# A nanobody against a peptidase M15A domain protein

The target is a Peptidase M15A C-terminal domain-containing protein.

Target sequence: MLLRDTANFKIVKFACQHCGALKLDLALLMLAQALREHFGEPLKVESGYRCPVHNKAVGGAENSRHLHGDAVDLHLLNKDRGNFQKLQKLYDTALALNPNGGVGLYDWGVHVDTRGEKARWDYRSDKYKEVMGKMDV

Starting nanobody, numbered sequentially along the chain: QVQLVESGGALVQPGGSLRLSCAASGFTLGLHNFRWYRQAPGKEREWVAGMEGFDGETSYEDSVKGRFTISRDDARNTVYLQMNSLKPEDTAVYYCNVYLYGHYWGQGTQVTVSS

Predicted starting complex, target first:
């Protein structure tokens, strides 16, 4: 399968926001599209590949999956920020579709990656944790 | 160190105009996504405007469409919010936001619309 735009995502949106270079794993692109389809509502590709210069400049981890082009930050639409039910649904969908990769939960949406081993984290603010409860893994 | 500093907030009469500035430091504007939010007294912070880094596509909350314009100046490393036809309900602290390694926020600038 060739690397090209999916029904809901333009691959250019996964490019590094510092330099414009694109590194995108096909498995990640397919995961993102499947997640969008099962979530059933529009999602925003907020950040995909981060080049080494950009990753260091923003304080990203040295072993970040964003450096490998197999990670994406999928953000709720701006108007949906603060909708706890949509965030919960997005997270539950990501857990179901990515059992063998990384899933990170944030106030704004989820990080997903195809690292090949289960990784989970919860970086929601205290307010979101209080309203929505603990993360189930 | 990443920093966003808003300026340009003032007291204005209804129907007036203001331009807010968001000076960025510690990174270049690049292809990052920028947003303006606002928070009125006693209310939750709400999204106002956004600008996509890759294609420059802009989006606006319904109550400000046609009155507010988000823009950028790469040479000055600054994002703007032009606010026209201001109304009392636009009174709020306005925050600039960028997504880098997560969301980064400025300290805010106060806009007050009152006769």
């Amino acid at each position: 399968m060739l690397l090209r735009d999916t029904a809901n995502f333009k691959i250019v949106k996964f490019a590094c926001q510092h330099c414009g270079a694109l590194k995108l794993d096909l498995a990640l692109l397919m995961l993102a599209q499947a997640l969008r389809e099962h979530f059933g509502e529009p999602l925003k590709v907020e950040s995909g590949y981060r080049c080494p210069v950009h990753n260091k400049a923003v304080g990203g981890a040295e072993n970040s999956r964003h450096l490998h082009g197999d990670a994406v930050d999928l953000h709720l639409l701006n108007k949906d920020r603060g909708n706890f039910q949509k965030l919960q649904k997005l997270y539950d969908t990501a857990l179901a579709l990515n059992p063998n990769g990384g899933v990170g939960l944030y106030d704004w949406g989820v990080h997903v990656d195809t690292r090949g081993e289960k990784a989970r984290w919860d970086y929601r603010s205290d307010k979101y944790k209080e309203v929505m409860g603990k993360m189930d893994v | 160190q990443v920093q966003l500093v808003e300026s340009g907030g003032a007291l204005v009469q209804p129907g007036g105009s203001l331009r807010l500035s968001c000076a960025a430091s510690g990174f270049t504007l690049g292809l990052h996504n920028f947003r303006w939010y606002r928070q009125a007294p006693g209310k939750e912070r709400e999204w106002v405007a956004g600008m996509e880094g890759f294609d420059g596509e802009t989006s606006y909350e319904d109550s400000v469409k046609g009155r507010f314009t988000i823009s950028r100046d790469d040479a000055r490393n600054t994002v703007y919010l032009q606010m026209n036809s201001l109304k009392p309900e636009d009174t709020a602290v306005y925050y600039c936001n960028v997504y880098l390694y997560g969301h980064y926020w400025g300290q805010g600038t106060q806009v007050t619309v009152s006769s």

All structures and outcomes here are computed predictions, not measurements, and real binding may differ.

## CDR2 and the neighbouring loops

The first step, E52S+F54Y+D55S+S59H in CDR2, is predicted to impair binding severely. In the starting nanobody, Glu52 forms salt bridges with target Lys13 and Lys44, and Phe54 lies against target Lys13, Ala15 and Gln17. Binder Asp55 and Ser59 only graze the surface. The variant cannot be placed reliably on the target. Removing acidic groups near lysines is a plausible cause, though the replacements cannot be judged separately. The starting design remains the running best.

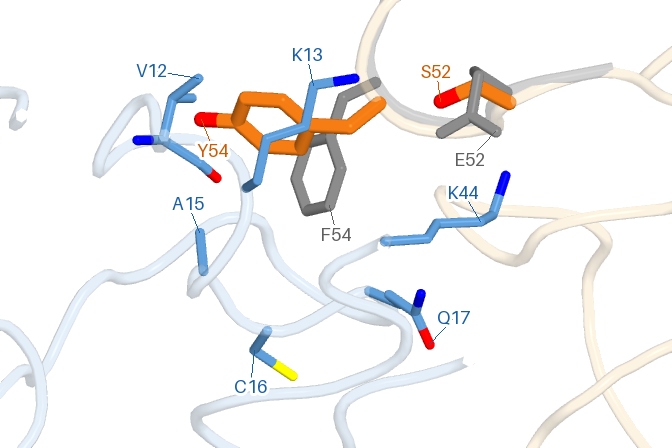
F54Y and E52S laid onto the earlier pose near target Lys13, Ala15, Gln17 and Lys44, with old side chains gray, new ones orange and target residues blue. Here and below, any dashes link polar atoms that lie close in one sampled model; a bond that most other predictions lack is treated as absent in the text.

L31Y+F54V+L100Y+H103F, spanning all three CDRs, is expected to enhance affinity greatly. Binder Tyr31 keeps the leucine's backbone hydrogen bond and packing with target Gln17, and also reaches target Cys19 and Gly20. Binder Val54 stays against target Lys13 and Ala15 but leaves Gln17. In CDR3, Tyr100 adds target His54 to the existing Val58 contact. Binder Phe103 exchanges a hydrogen bond to target His75 for packing against Glu46 and His75, while staying beside Trp108.

Elsewhere, binder Asn33 gains a hydrogen bond to the backbone of target Glu46, and binder His32 loses one to target Gln17. Broader coverage by aromatic rings may explain the gain, but this step isolates no single replacement. All four are carried into the running best.

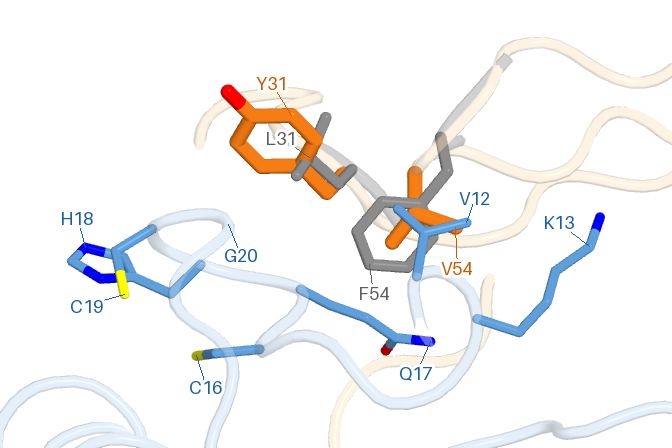
L31Y and F54V beside target Lys13 and the loop from Cys16 to Gly20.

## The polar contacts and their aromatic flanks

N33D+R35N+V54S+Y99D is predicted to diminish binding sharply. In the running best, target Glu46 receives hydrogen bonds from binder Asn33, a salt bridge from Arg35 and packing from Tyr99. That tyrosine also hydrogen-bonds to target Asp73, while binder Val54 covers target Lys13 and Ala15. No dependable complex emerges for the variant, possibly because it removes a positive charge and brings two negative ones to an acidic patch.

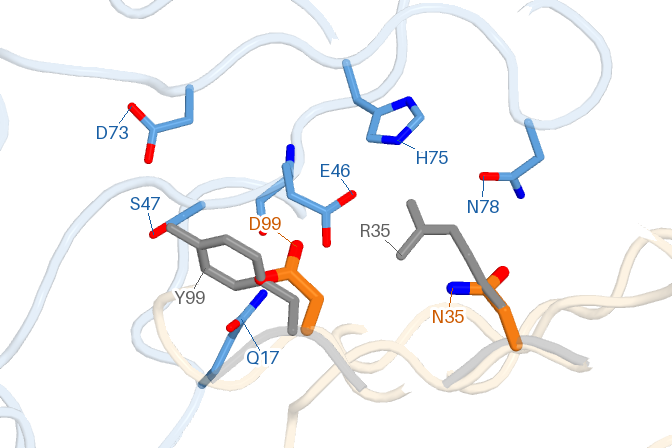
Y99D and R35N overlaid on the earlier pose, with target Glu46, Ser47, Asp73 and Asn78.

With E52Q+D55E+Y99K+Y100N, the next step is expected to reduce affinity substantially. Binder Glu52 pairs with target Lys13 and Lys44 in the running best, and binder Asp55 also pairs with Lys13. The step neutralizes the first acid, lengthens the second and removes two CDR3 rings. Lysine at binder position 99 could in principle complement target Glu46 and Asp73, but it lacks tyrosine's flat packing face. The variant's placement is too uncertain to show new contacts, and the running best stands.

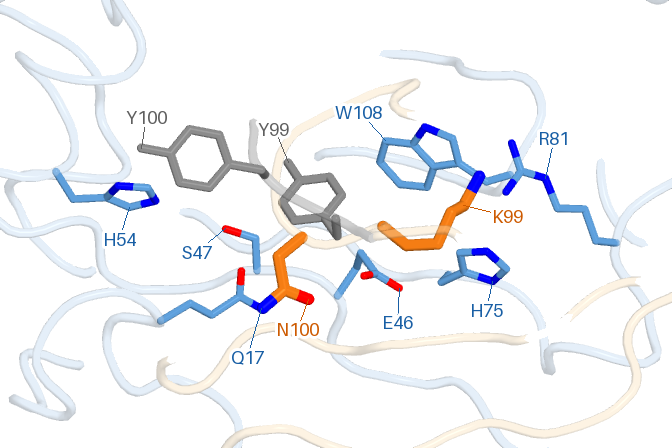
Y99K and Y100N superposed on the earlier pose near target Glu46, Ser47 and His54.

Y31H+H32Q+Y99K+Y101R is predicted to impair binding heavily. Before the change, binder Tyr31 and His32 both rest on target Gln17, binder Tyr99 lies over the acidic patch, and binder Tyr101 meets target Arg50 and Val58. Afterwards there is no trustworthy binding mode. Losing three tyrosines may cost too much packing, and the new arginine could be repelled by target Arg50. None of the replacements is kept.

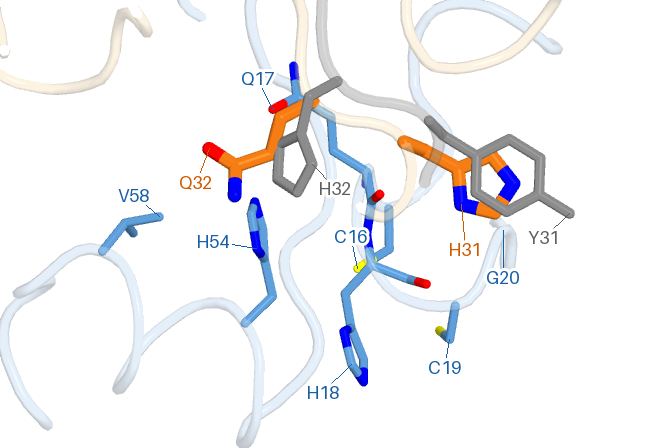
Y31H and H32Q with target Gln17, Cys19, Gly20 and His54.

## Around target Glu46, His75 and Trp108

The single CDR3 replacement F103W is predicted to diminish binding greatly. Binder Phe103 fits against target Glu46, His75 and Trp108, whereas the tryptophan variant finds no settled position. Both residues are aromatic, so a ring alone appears insufficient. The larger indole may not fit the available space.

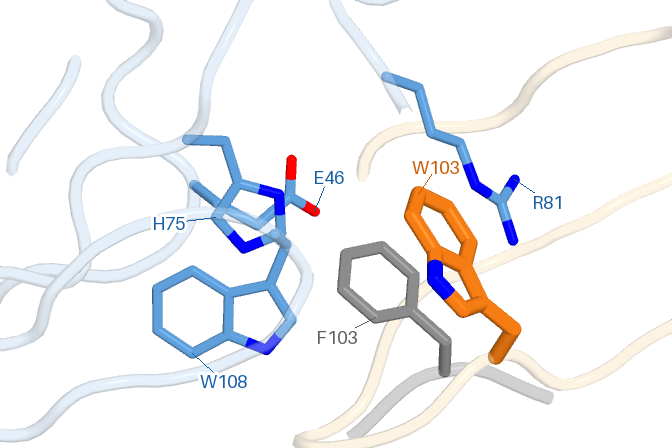
F103W among target Glu46, His75, Arg81 and Trp108.

N33D alone, in CDR1, is expected to reduce affinity sharply. Binder Asn33 hydrogen-bonds to both the backbone and the side chain of target Glu46. Aspartate has nearly the same shape, but it lacks the amide's hydrogen-bond donor and would set one carboxylate against another. That mismatch probably explains why the variant has no reliable placement.

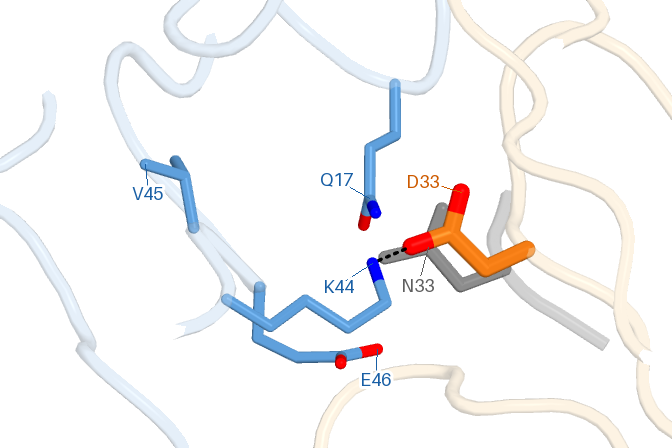
N33D next to target Lys44, Val45 and Glu46.

Restoring the starting residue with F103H is predicted to impair binding severely. The phenyl ring's contacts with target Glu46, His75 and Trp108 give way to an unresolved interface. Histidine is smaller and more polar, and presumably packs less well here. It does hydrogen-bond to target His75 in the starting design, so the contacts do not fully explain so large a loss. Still, this reversal shows that the running best depends on its Phe103, which stays.

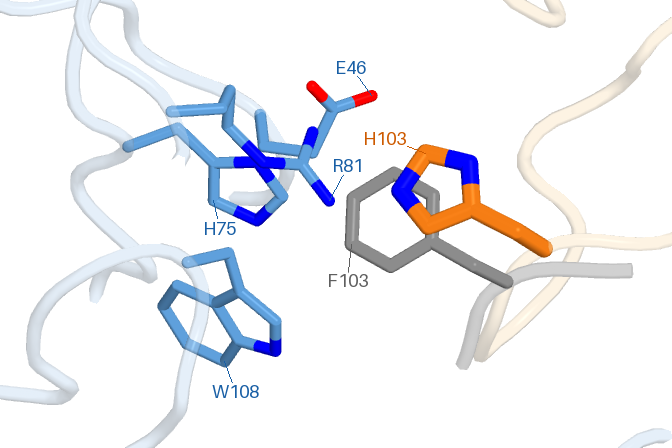
F103H beside target Glu46, His75, Arg81 and Trp108.

## The target's Gln17 loop and the wider interface

G30L+Y31F+H32T+Y101S is predicted to diminish binding substantially. In the running best, Gly30 brushes target Gln17, while binder Tyr31 and His32 sit against it and binder Tyr101 contacts target Arg50 and Val58. The variant yields no credible arrangement to compare. Replacing a flexible glycine, deleting a hydroxyl and introducing a branched threonine might reshape CDR1, but the cause cannot be assigned to any one replacement.

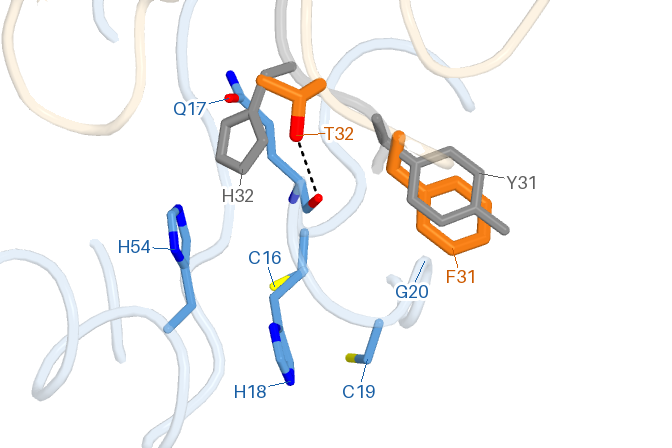
Y31F and H32T along target Cys16 to Gly20, with target His54.

G30A+N33P+E52L+Y100H is expected to reduce affinity by a wide margin. Besides replacing the glycine near target Gln17, it disturbs three contact sites. Proline cannot donate the hydrogen bonds that binder Asn33 offers target Glu46, leucine cannot form salt bridges with target Lys13 and Lys44, and histidine presents a smaller ring to target His54 and Val58. Any of these could contribute, and the new contacts remain undefined. The running best is unchanged.

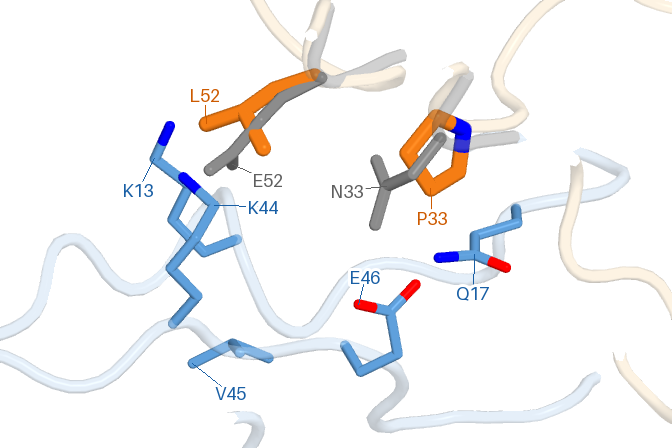
N33P and E52L laid onto the earlier pose near target Lys13, Lys44 and Glu46.

The replacement F103N is predicted to impair binding greatly. A short polar amide takes the place of the ring that lies against target Glu46, His75 and Trp108, and the nanobody no longer docks convincingly. Together with the tryptophan and histidine variants, this suggests a preference for a nonpolar side chain of phenylalanine's size.

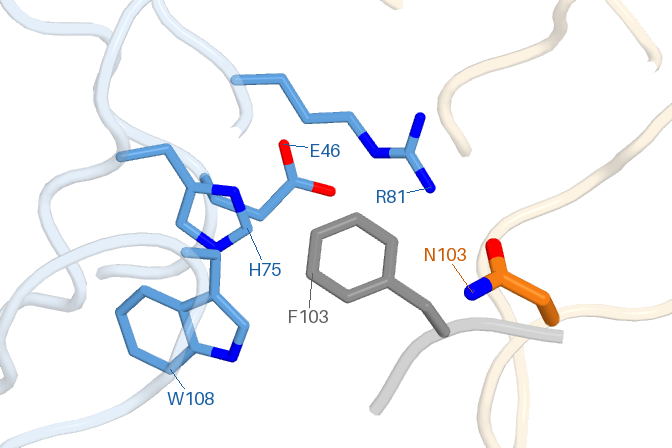
F103N with target Glu46, His75, Arg81 and Trp108.

G30F+H32N+F34M+V54Y, across CDR1 and CDR2, is predicted to diminish binding. Binder Phe30 makes no lasting contact with the target, nor does position 34 before or after. Binder Asn32 adds hydrogen bonds to the backbone and side chain of target Gln17, and binder Tyr54 touches target Val12 and Lys13 instead of Lys13 and Ala15.

Other contacts appear, including a salt bridge from binder Asp55 to target Lys10. However, binder Tyr31 and Asn33 lose their hydrogen bonds to the backbones of target Gln17 and Glu46, respectively. The new interactions may not compensate for those displaced, and the step is set aside.

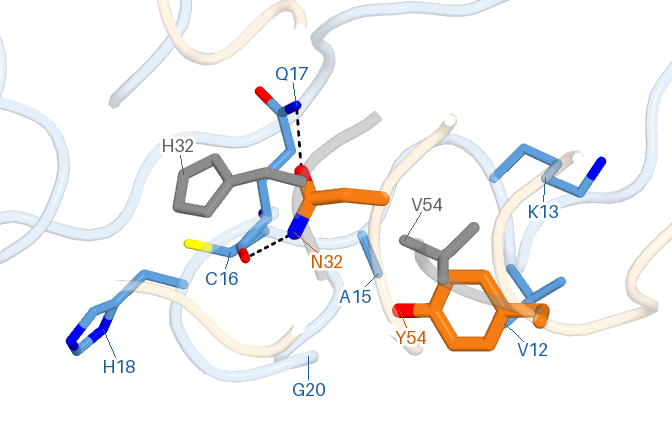
V54Y and H32N near target Val12, Lys13, Ala15 and Gln17.

On its own, Y31G is expected to reduce affinity sharply. Binder Tyr31 lies along target Gln17, Cys19 and Gly20, whereas glycine holds no stable contact and the nanobody shifts position. Even the backbone hydrogen bond to target Gln17 disappears, although glycine could chemically form it. A substantial side chain probably helps hold this backbone in place, since the starting leucine also supports the bond. Tyrosine is retained.

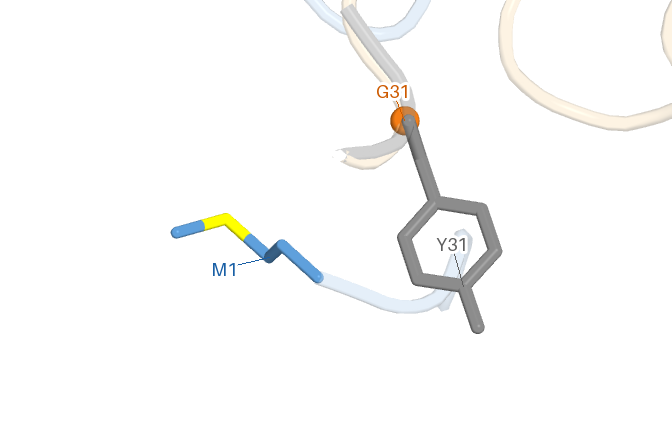
Y31G, with the old binder laid onto the new pose and target Met1 drawn.

## The CDR3 contacts

Y101G is predicted to boost binding greatly. Binder Tyr101 rests against target Arg50 and Val58, while glycine only skims Val58, so the contacts do not explain the gain. Glycine permits backbone angles that other residues disfavor and may let CDR3 settle with less strain, or the tyrosine may simply have been crowded. The earlier serine and arginine at this position came with other replacements and cannot distinguish these ideas. Gly101 joins the running best.

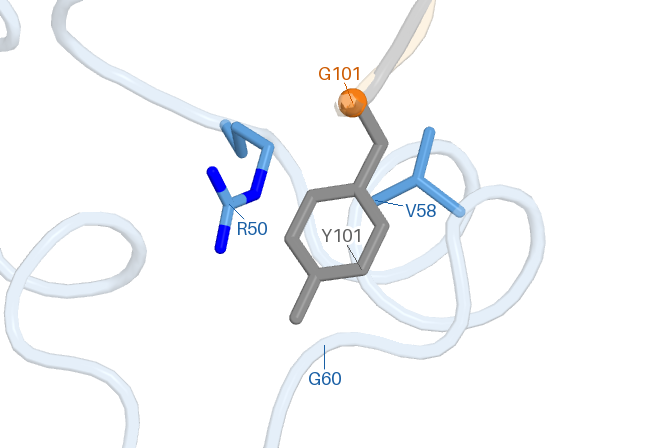
Y101G near target Arg50, Val58 and Gly60.

Made on that design, F103I is expected to reduce affinity. Binder Phe103 now nestles among target Glu46, His75, Arg81 and Trp108, but isoleucine makes only glancing contact with the last two. Binder Glu57 gains a salt bridge to target Lys44. Binder Arg35 gains a hydrogen bond to target His75, yet also approaches the like charge of target Arg81. Hydrophobicity alone seems unable to substitute for a flat ring, and phenylalanine is kept.

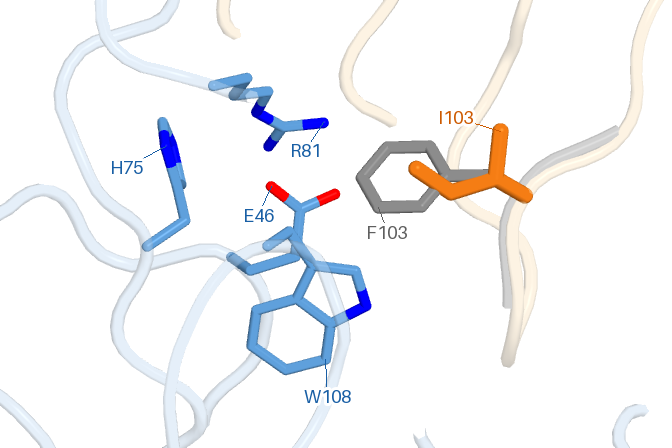
F103I among target Glu46, His75, Arg81 and Trp108.

## The interface as a whole

The overall best design carries L31Y+F54V+L100Y+Y101G+H103F, a combination predicted to improve binding greatly over the start, and its interface is modelled with confidence.

Final sequence: QVQLVESGGALVQPGGSLRLSCAASGFTLGYHNFRWYRQAPGKEREWVAGMEGVDGETSYEDSVKGRFTISRDDARNTVYLQMNSLKPEDTAVYYCNVYYGGFYWGQGTQVTVSS

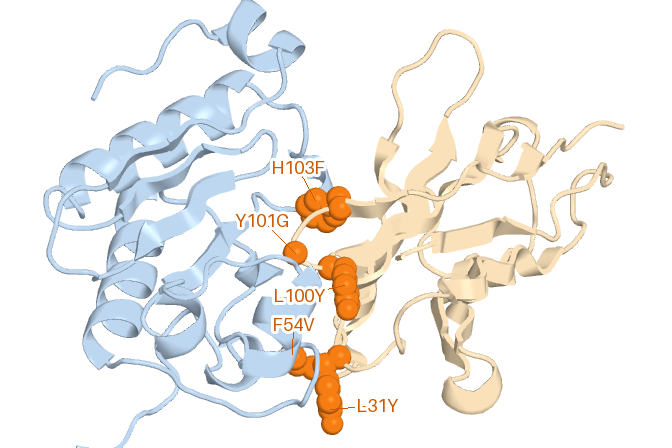
The whole final complex, with the target pale blue, the binder pale orange and side chains that differ from the start as orange spheres.

The predictions favor a binder that surrounds target Glu46 with complementary groups: a neutral hydrogen-bond donor at Asn33, a positive charge at Arg35, and the ring of Tyr99, which also bonds to target Asp73. Beside them, binder position 103 favors phenylalanine against target His75, Arg81 and Trp108. On the flanks, binder Tyr31 covers the target loop from Gln17 to Gly20, and binder Tyr100 meets target His54 and Val58, with glycine preferred to tyrosine at binder position 101. In CDR2, the acidic Glu52, Asp55 and Glu57 pair with target Lys13, and Glu52 also reaches target Lys44.

The evidence is most direct for binder positions 31, 33, 101 and 103, each of which is changed alone. The rest relies on modelled contacts and combined replacements. The predictions argue against an acid at position 33, glycine at 31, and larger, more polar or aliphatic substitutes for Phe103. More tentatively, they discourage stripping charge from the nanobody's CDR2 or removing its Arg35, Tyr99 or Tyr100.